# Changing a nanobody's interface with 7-cyano-7-deazaguanine synthase

Our target was an archaeal 7-cyano-7-deazaguanine synthase: MSGSVVLLSSGLDSVVALKVALDEFDDILCLTFDYGQRAREREIERSKRIASHYDLAHRVIELSWLKSFGGALTDGSSLPEMSTVRLNDEPLTRESAKAVWVPARNLVFIAIAASFAENQSYDAIVTGFNREEALTFPDNSPEFIKSFNELLEHATLNHPYLYAPLGDLEKFEIVQRGVEIGAPLELSWSCYNEGPLPCGVCESCVRRKRAFDLAGFRDPTKVL

Our starting nanobody, numbered sequentially along its chain, was: QVQLVESGGGLVQAGGSLRLSCVVSGSTERIITQGWYRQAPGKQRELVAAITRDDTPNYVDSVKGRFTISKDNAKKTVYLQMNSLKPEDTADYFCNLLFGSRGAQRVWGQGTQVTVSS

Backbone model:
Amino acid sequence: MSGSVVLLSSGLDSVVALKVALDEFDDILCLTFDYGQRAREREIERSKRIASHYDLAHRVIELSWLKSFGGALTDGSSLPEMSTVRLNDEPLTRESAKAVWVPARNLVFIAIAASFAENQSYDAIVTGFNREEALTFPDNSPEFIKSFNELLEHATLNHPYLYAPLGDLEKFEIVQRGVEIGAPLELSWSCYNEGPLPCGVCESCVRRKRAFDLAGFRDPTKVL
Amino acid sequence: QVQLVESGGGLVQAGGSLRLSCVVSGSTERIITQGWYRQAPGKQRELVAAITRDDTPNYVDSVKGRFTISKDNAKKTVYLQMNSLKPEDTADYFCNLLFGSRGAQRVWGQGTQVTVSS
């Protein structure tokens, strides 16, 4: 019986990655991290709804100590605003990435997930890493995945592997994949901000809008 | 080794119908979806319809209500029934399998041309 730990952040990519895992593994444990991020309540609420939709086990892991390390996602500072045109400006995109960086975040998340995967005797740790984020964030890169998998050969007895099924996909291809495999895109939440609706102006919202536009699908979620 | 052979394309008047078939040879284990993509000249290949392992069909918005995907597991064949065809449906149609095993892998057919005259 195969199993995986899925990192579920309720975003578009993690929801599609969850559906990929549902198609590939018999048992799923979903993990959602509460690290004091600005959208934490929405992320947790949507992740619970998504896990309940599939009748899956779900754990929320509190890492409030990460809040003190800063970054616009956790410290209350202004989030950068973006337009679709500005997404192709590499200096502006790098500035936006620095503003949302949380020190060693994915390293911490995946190490925790590896402990759960080993305890459950599960085969894999599933992430929603995508090709675009791999170019921006070093802890999403193919090199990070390769190095982490080498580490897992030494750090665990049963060798779960880090699996990024969307790693070669741009975000519009993830939308297409989600539609193709029947992922519940309407349940996802991508906005960095917490509110009744996505803000429509943060980098995550702008990248999501671009992805649905390029893929030719209407986004089932509304924005402010 | 899995191979896909499409058939059923051709020229049809607007409002007409065509049925595409895709015969799958080789092992069908680990298939996540079986489906159809299309590519018009100068455009990117786009999803048209897919059917999951549990027989759930999924469609792009532009073909919902007009196209029906189905499969016959005994014949290892995937069908696309295309009704109420429009000139904008003109494209090469490609059968596709999506496999799940440590990363999604795709197998593509050679394609079959559909031309819808106005």

All structures and binding effects here were computed rather than measured, and they may be mistaken.

## T33I, G103E and R106Y

The first mutant combined T33I in CDR1 with G103E and R106Y in CDR3, and was predicted to diminish binding sharply. Originally, T33 had hydrogen-bonded to the target's E180, R106 had formed a salt bridge with that same glutamate, and G103's backbone had bonded to target Y163. The mutant could not be placed reliably. Removing two polar partners of E180 may have hurt, but no single change could be blamed, and the start remained the working design.

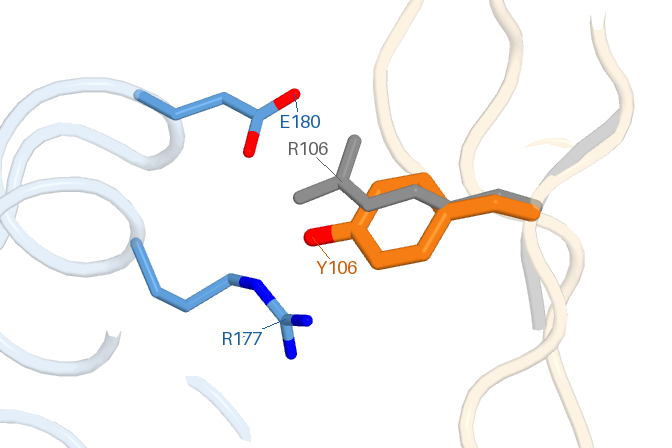
R106Y is laid onto the earlier pose beside target R177 and E180, with the old side chain gray, the new one orange and target residues blue. Dashes in these pictures mark polar contacts in a single prediction; the description keeps to bonds found in a majority of the models.

## I32T, A50L, R53K and L98I

Spread over all three CDRs, I32T, A50L, R53K and L98I were predicted to diminish binding greatly. I32 had rested against target D23 and I181, A50 against E180 and L98 against R177, while R53 had bonded to D23's backbone. No trustworthy complex emerged, so it was only a guess that threonine offered too little nonpolar surface or that leucine crowded position 50.

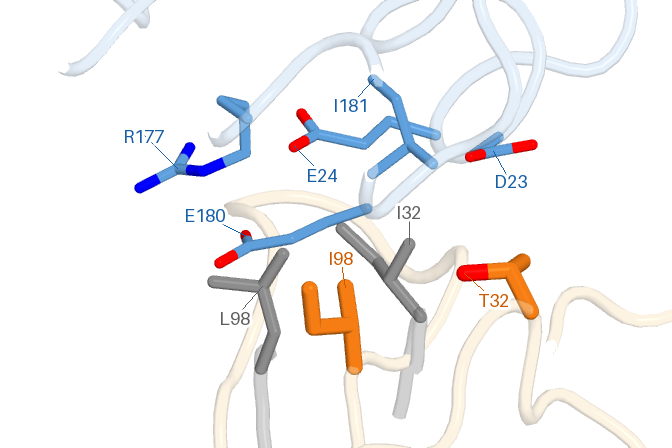
L98I and I32T appear with target D23, E24, R177, E180 and I181.

## I32L, A50L, Y59V and R106T

Predicted binding fell steeply with I32L in CDR1, A50L and Y59V in CDR2, and R106T in CDR3. Y59 had only grazed the target's V179, whereas the other three had made firmer contacts. The new binding mode was uncertain, but threonine could not have replaced R106's salt bridge to target E180, making that change one suspect.

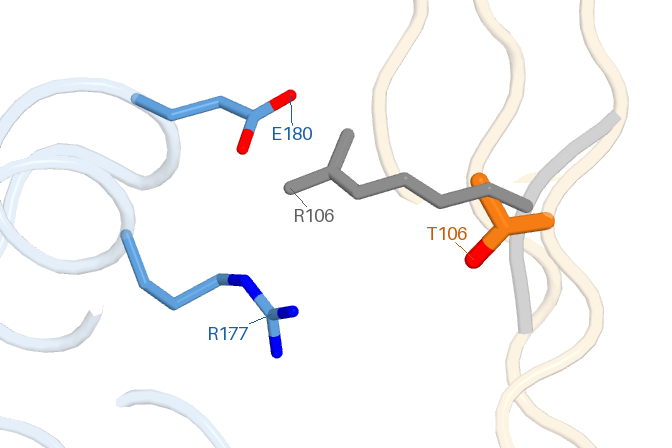
R106T is superposed on the earlier pose near target R177 and E180.

## R102P

On its own, R102P in CDR3 was predicted to diminish binding. The arginine had leaned on the target's Y161, and proline found no lasting partner. Next door, binder G103 also lost its backbone hydrogen bond to target Y163. Proline's ring restricts the backbone, so it plausibly disturbed the loop's shape as well as removing a contact.

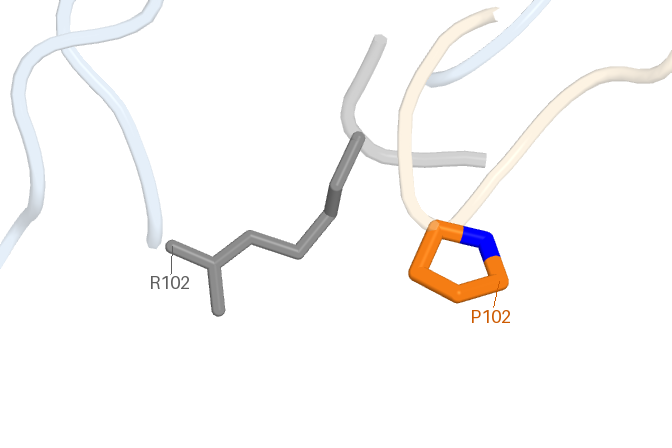
R102P is shown with the old binder laid onto the new pose.

## T52N, R53N, N96D and G103D

T52N and R53N in CDR2, together with N96D and G103D in CDR3, were predicted to diminish binding severely. T52 had touched target I181, R53 and G103 had supplied hydrogen bonds, and N96 had brushed target E180. With no dependable pose, the explanation was tentative: dropping a positive charge and adding two negative ones probably suited this acidic surface poorly.

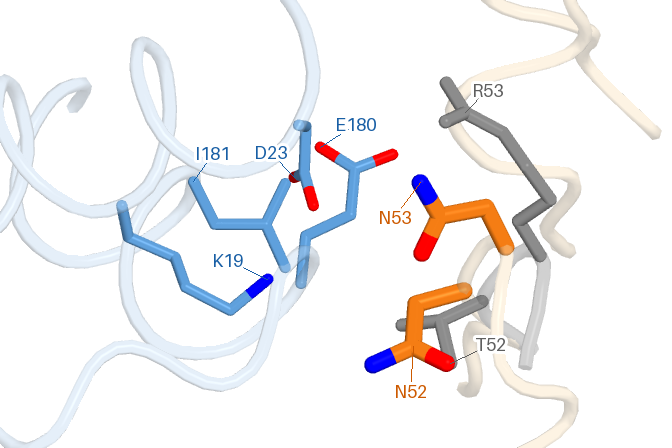
T52N and R53N are overlaid on the earlier pose with target K19, D23, E180 and I181.

## L98S, G100E, S101N and R106N

Four CDR3 changes, L98S, G100E, S101N and R106N, greatly diminished predicted binding. They removed the leucine lying against target R177 and the arginine paired with target E180. G100 and S101 had skimmed the target's E24, so the new glutamate may also have met repulsion. The modelled complex was too uncertain to tell, and the starting nanobody stayed the working design.

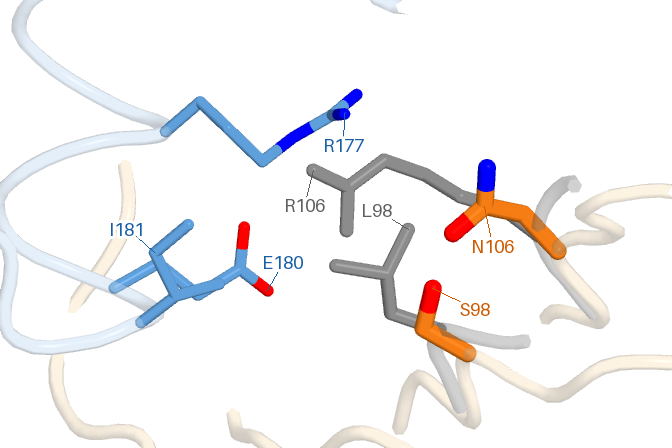
R106N and L98S are placed on the earlier pose beside target R177, E180 and I181.

## F99Y

F99Y added a single hydroxyl to CDR3 and was predicted to boost binding. Neither ring made sustained contact with the target, so the effect seemed indirect. The backbones of binder G103 and A104 gained hydrogen bonds to target E24, while T33 lost its bond to target E180 and L98 its contact with target R177. Perhaps tyrosine favored a different loop shape. This mutant became the working design.

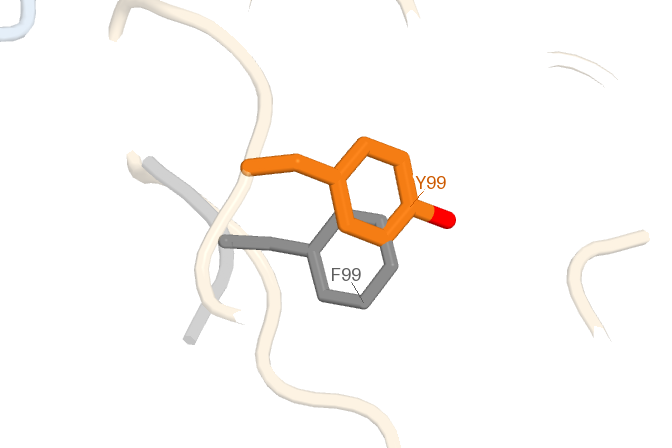
F99Y is shown with no target residue near enough to draw.

## T33S, D54E and Y59M

T33S in CDR1, with D54E and Y59M in CDR2, boosted predicted binding. Where threonine had simply rested on target E180 and I181, serine hydrogen-bonded to E180's backbone. Binder E54, one carbon longer than the unengaged aspartate, reached a salt bridge with target K19, although it also approached the like-charged D23. Position 59 remained at the fringe, by target F217. The credit could not be divided, and all three changes entered the working design.

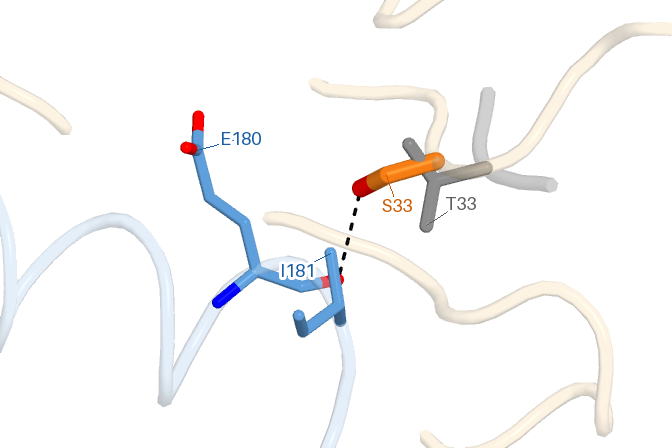
T33S is seen beside target E180 and I181.

## A50L, N96W, S101H and R102L

The next mutant carried A50L in CDR2 and N96W, S101H and R102L in CDR3, and was predicted to diminish binding heavily. L50 and W96 both pressed against target E180, while H101 stayed marginal. L102 touched target Y163, giving up the arginine's contact with F25 and salt bridge to D123. Binder L47, T52 and N58 also lost interactions along target V179 to I181, suggesting that added bulk had displaced a close fit.

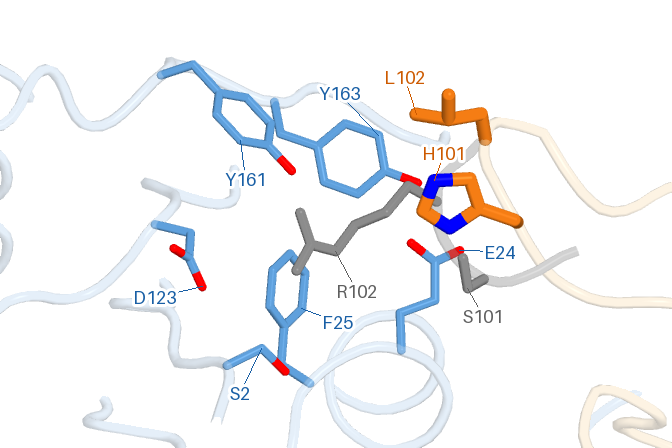
R102L and S101H are drawn with target residues including E24, F25, D123, Y161 and Y163.

## T52M

A lone CDR2 change, T52M, was predicted to diminish binding sharply. Threonine had touched the target's I181, and methionine spread across E180, I181 and G182, so touching more did not mean fitting better. Binder E54 meanwhile lost its salt bridge to target K19 and its proximity to D23. The longer side chain may have pushed CDR2 out of position.

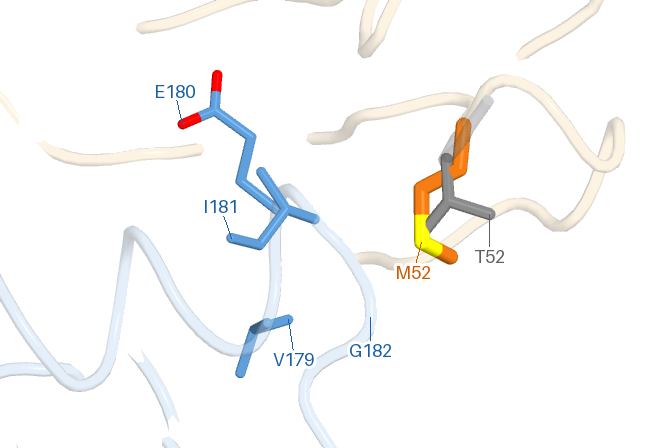
T52M appears against target V179, E180, I181 and G182.

## I31V, Q34M and M59Y

Predicted binding diminished with I31V and Q34M in CDR1 and the CDR2 reversion M59Y. Positions 31 and 34 had no persistent target partner before or after, and either residue at 59 merely grazed target F217. The contacts did not explain this result.

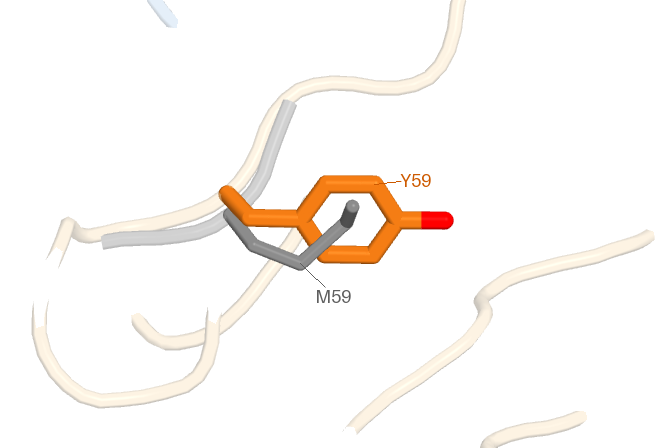
M59Y is shown with no target residue within drawing range.

## A50N, R53K, N96R and L98I

Together, A50N and R53K in CDR2 and N96R and L98I in CDR3 were predicted to diminish binding. N50 bonded to the backbone of target E180, and I98 lay on E180 instead of R177. K53 traded arginine's packing and backbone bond at target D23 for a salt bridge. R96 paired with target E180, close to the positive R177, while binder R106 lost its own bridge. The new interactions apparently came at the expense of existing ones.

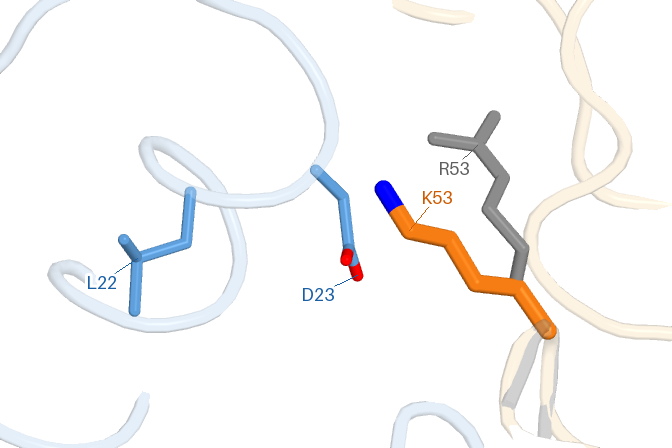
R53K is pictured next to target L22 and D23.

## N58Y, N96Q and G103R

With N58Y in CDR2 and N96Q and G103R in CDR3, binding was predicted to diminish greatly. Y58 lay against target V179 and F217 but lacked asparagine's hydrogen bond to the V179 backbone, and Q96 remained peripheral. R103 lost glycine's backbone bonds to target E24 and Y163, although binder R102 picked up the latter. Framework D61 also let go of target R218. Extra packing seemingly could not repay these hydrogen bonds.

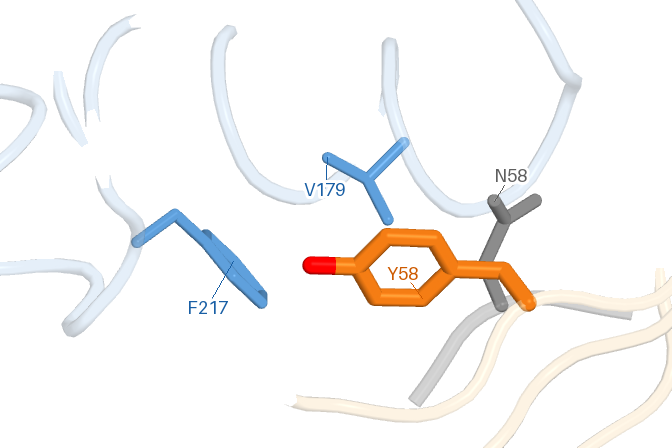
N58Y is shown alongside target V179 and F217.

## S33K, R53H, L98E and G103I

S33K, R53H, L98E and G103I, spanning the three CDRs, were predicted to diminish binding drastically. S33, R53 and G103 had all hydrogen-bonded to the target, and L98 had rested on its R177. No reliable arrangement was found for the mutant. Lysine and isoleucine may simply have needed more room than serine and glycine had occupied. The working design was unchanged.

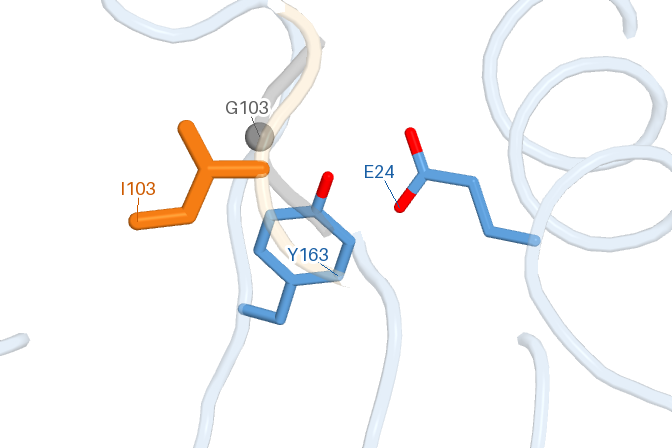
G103I is laid onto the earlier pose near target E24 and Y163.

## T28V, I32M, T52S and G100S

T28V, I32M, T52S and G100S, again spanning the three CDRs, were predicted to boost binding. In CDR1, flexible M32 kept isoleucine's contacts with target D23 and I181 and also reached the hydrophobic V20, while position 28 stayed out of contact. S52 still touched target I181. In CDR3, S100 hydrogen-bonded to target E24, which glycine had not held, and binder R30 gained a bond to E24's backbone. Positions 32 and 100 looked the likeliest contributors, though neither was isolated. All four changes joined the working design.

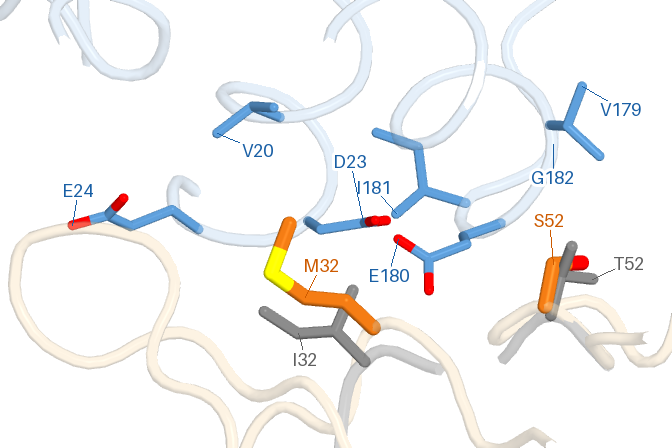
I32M and T52S appear with target V20, D23, E24 and V179 through G182.

## M32L, R53K and E54D

Three conservative changes, M32L in CDR1 and R53K and E54D in CDR2, diminished predicted binding. Leucine touched target D23 but no longer V20 or I181. Lysine retained the salt bridge to target D23 without the bond to its backbone, and aspartate lost target K19. Elsewhere, binder R30's bridge to target D26 and G103's bond to target E24 disappeared. Each replacement had less reach, which may have mattered despite the similar chemistry.

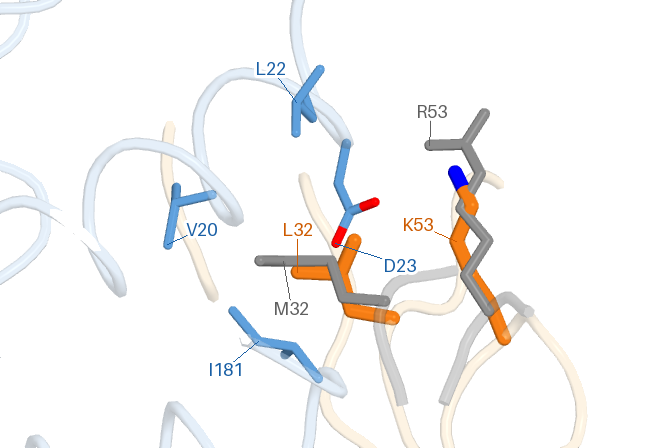
M32L and R53K are drawn with target V20, L22, D23 and I181.

## Q34M, E54D, D55G and A104V

Q34M in CDR1, E54D and D55G in CDR2, and A104V in CDR3 were predicted to leave binding about the same. Positions 34 and 55 stayed unengaged, and 104 made only glancing contacts. Position 54 lost its salt bridge to target K19 but escaped the nearby negative D23, while binder R53 lost its packing and bridge with D23. Those bridges therefore seemed dispensable, unless other changes compensated. The working design was kept.

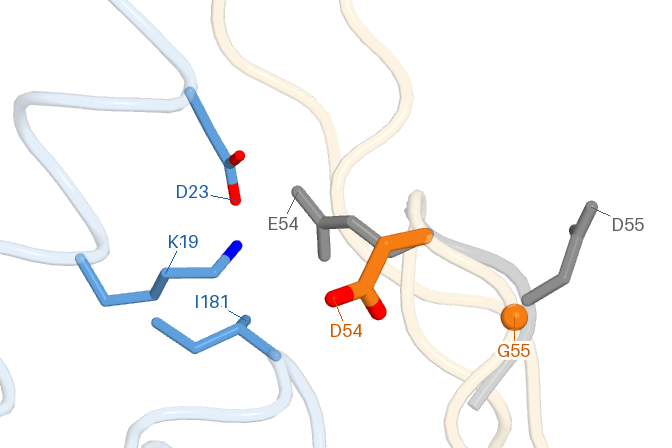
E54D and D55G are shown with target K19, D23 and I181.

## What the predictions favored

The best design combined T28V, I32M, T33S, T52S, D54E, Y59M, F99Y and G100S, which were predicted to boost binding greatly over the start and gave a confidently modelled interface.

Its sequence was: QVQLVESGGGLVQAGGSLRLSCVVSGSVERIMSQGWYRQAPGKQRELVAAISREDTPNMVDSVKGRFTISKDNAKKTVYLQMNSLKPEDTADYFCNLLYSSRGAQRVWGQGTQVTVSS

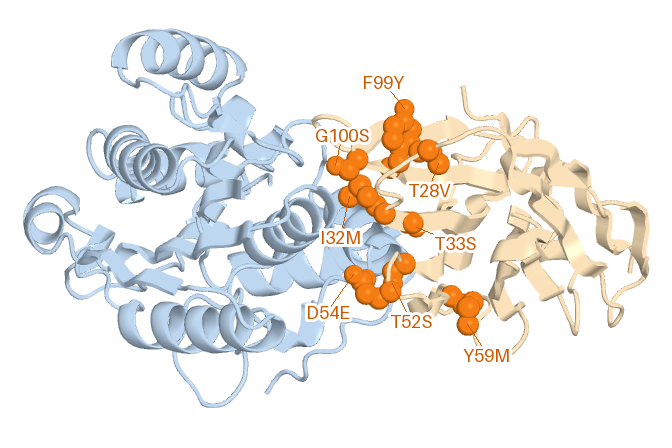
The whole complex shows the target in pale blue and the binder in pale orange, with side chains that differ from the start as orange spheres.

The predictions favored a snug fit around the target's E180 and I181. Small binder residues at 33, 50 and 52 lay against them, framework Y37 and L47 added a hydrogen bond and packing, and R106 supplied a positive charge. To either side, binder L98 rested on target R177, N58 bonded to the backbone of V179, and D61 held the target loop from G216 to R218.

Around target V20 to D26, they favored reach and hydrogen bonding: a long hydrophobic methionine at binder position 32, arginines at 30 and 53, and serine at 100. In CDR3, they preferred arginine at 102, glycine at 103 with its backbone bonded to target E24 and Y163, and tyrosine at 99, apparently as indirect support.

The clearest things to avoid were methionine at 52 and proline at 102, each tested alone. More tentatively, the combined mutants argued against bulk at 50 or 103, shorter reach at 32, new acidic residues facing this acidic surface, and loss of the binder's positive charge at 106.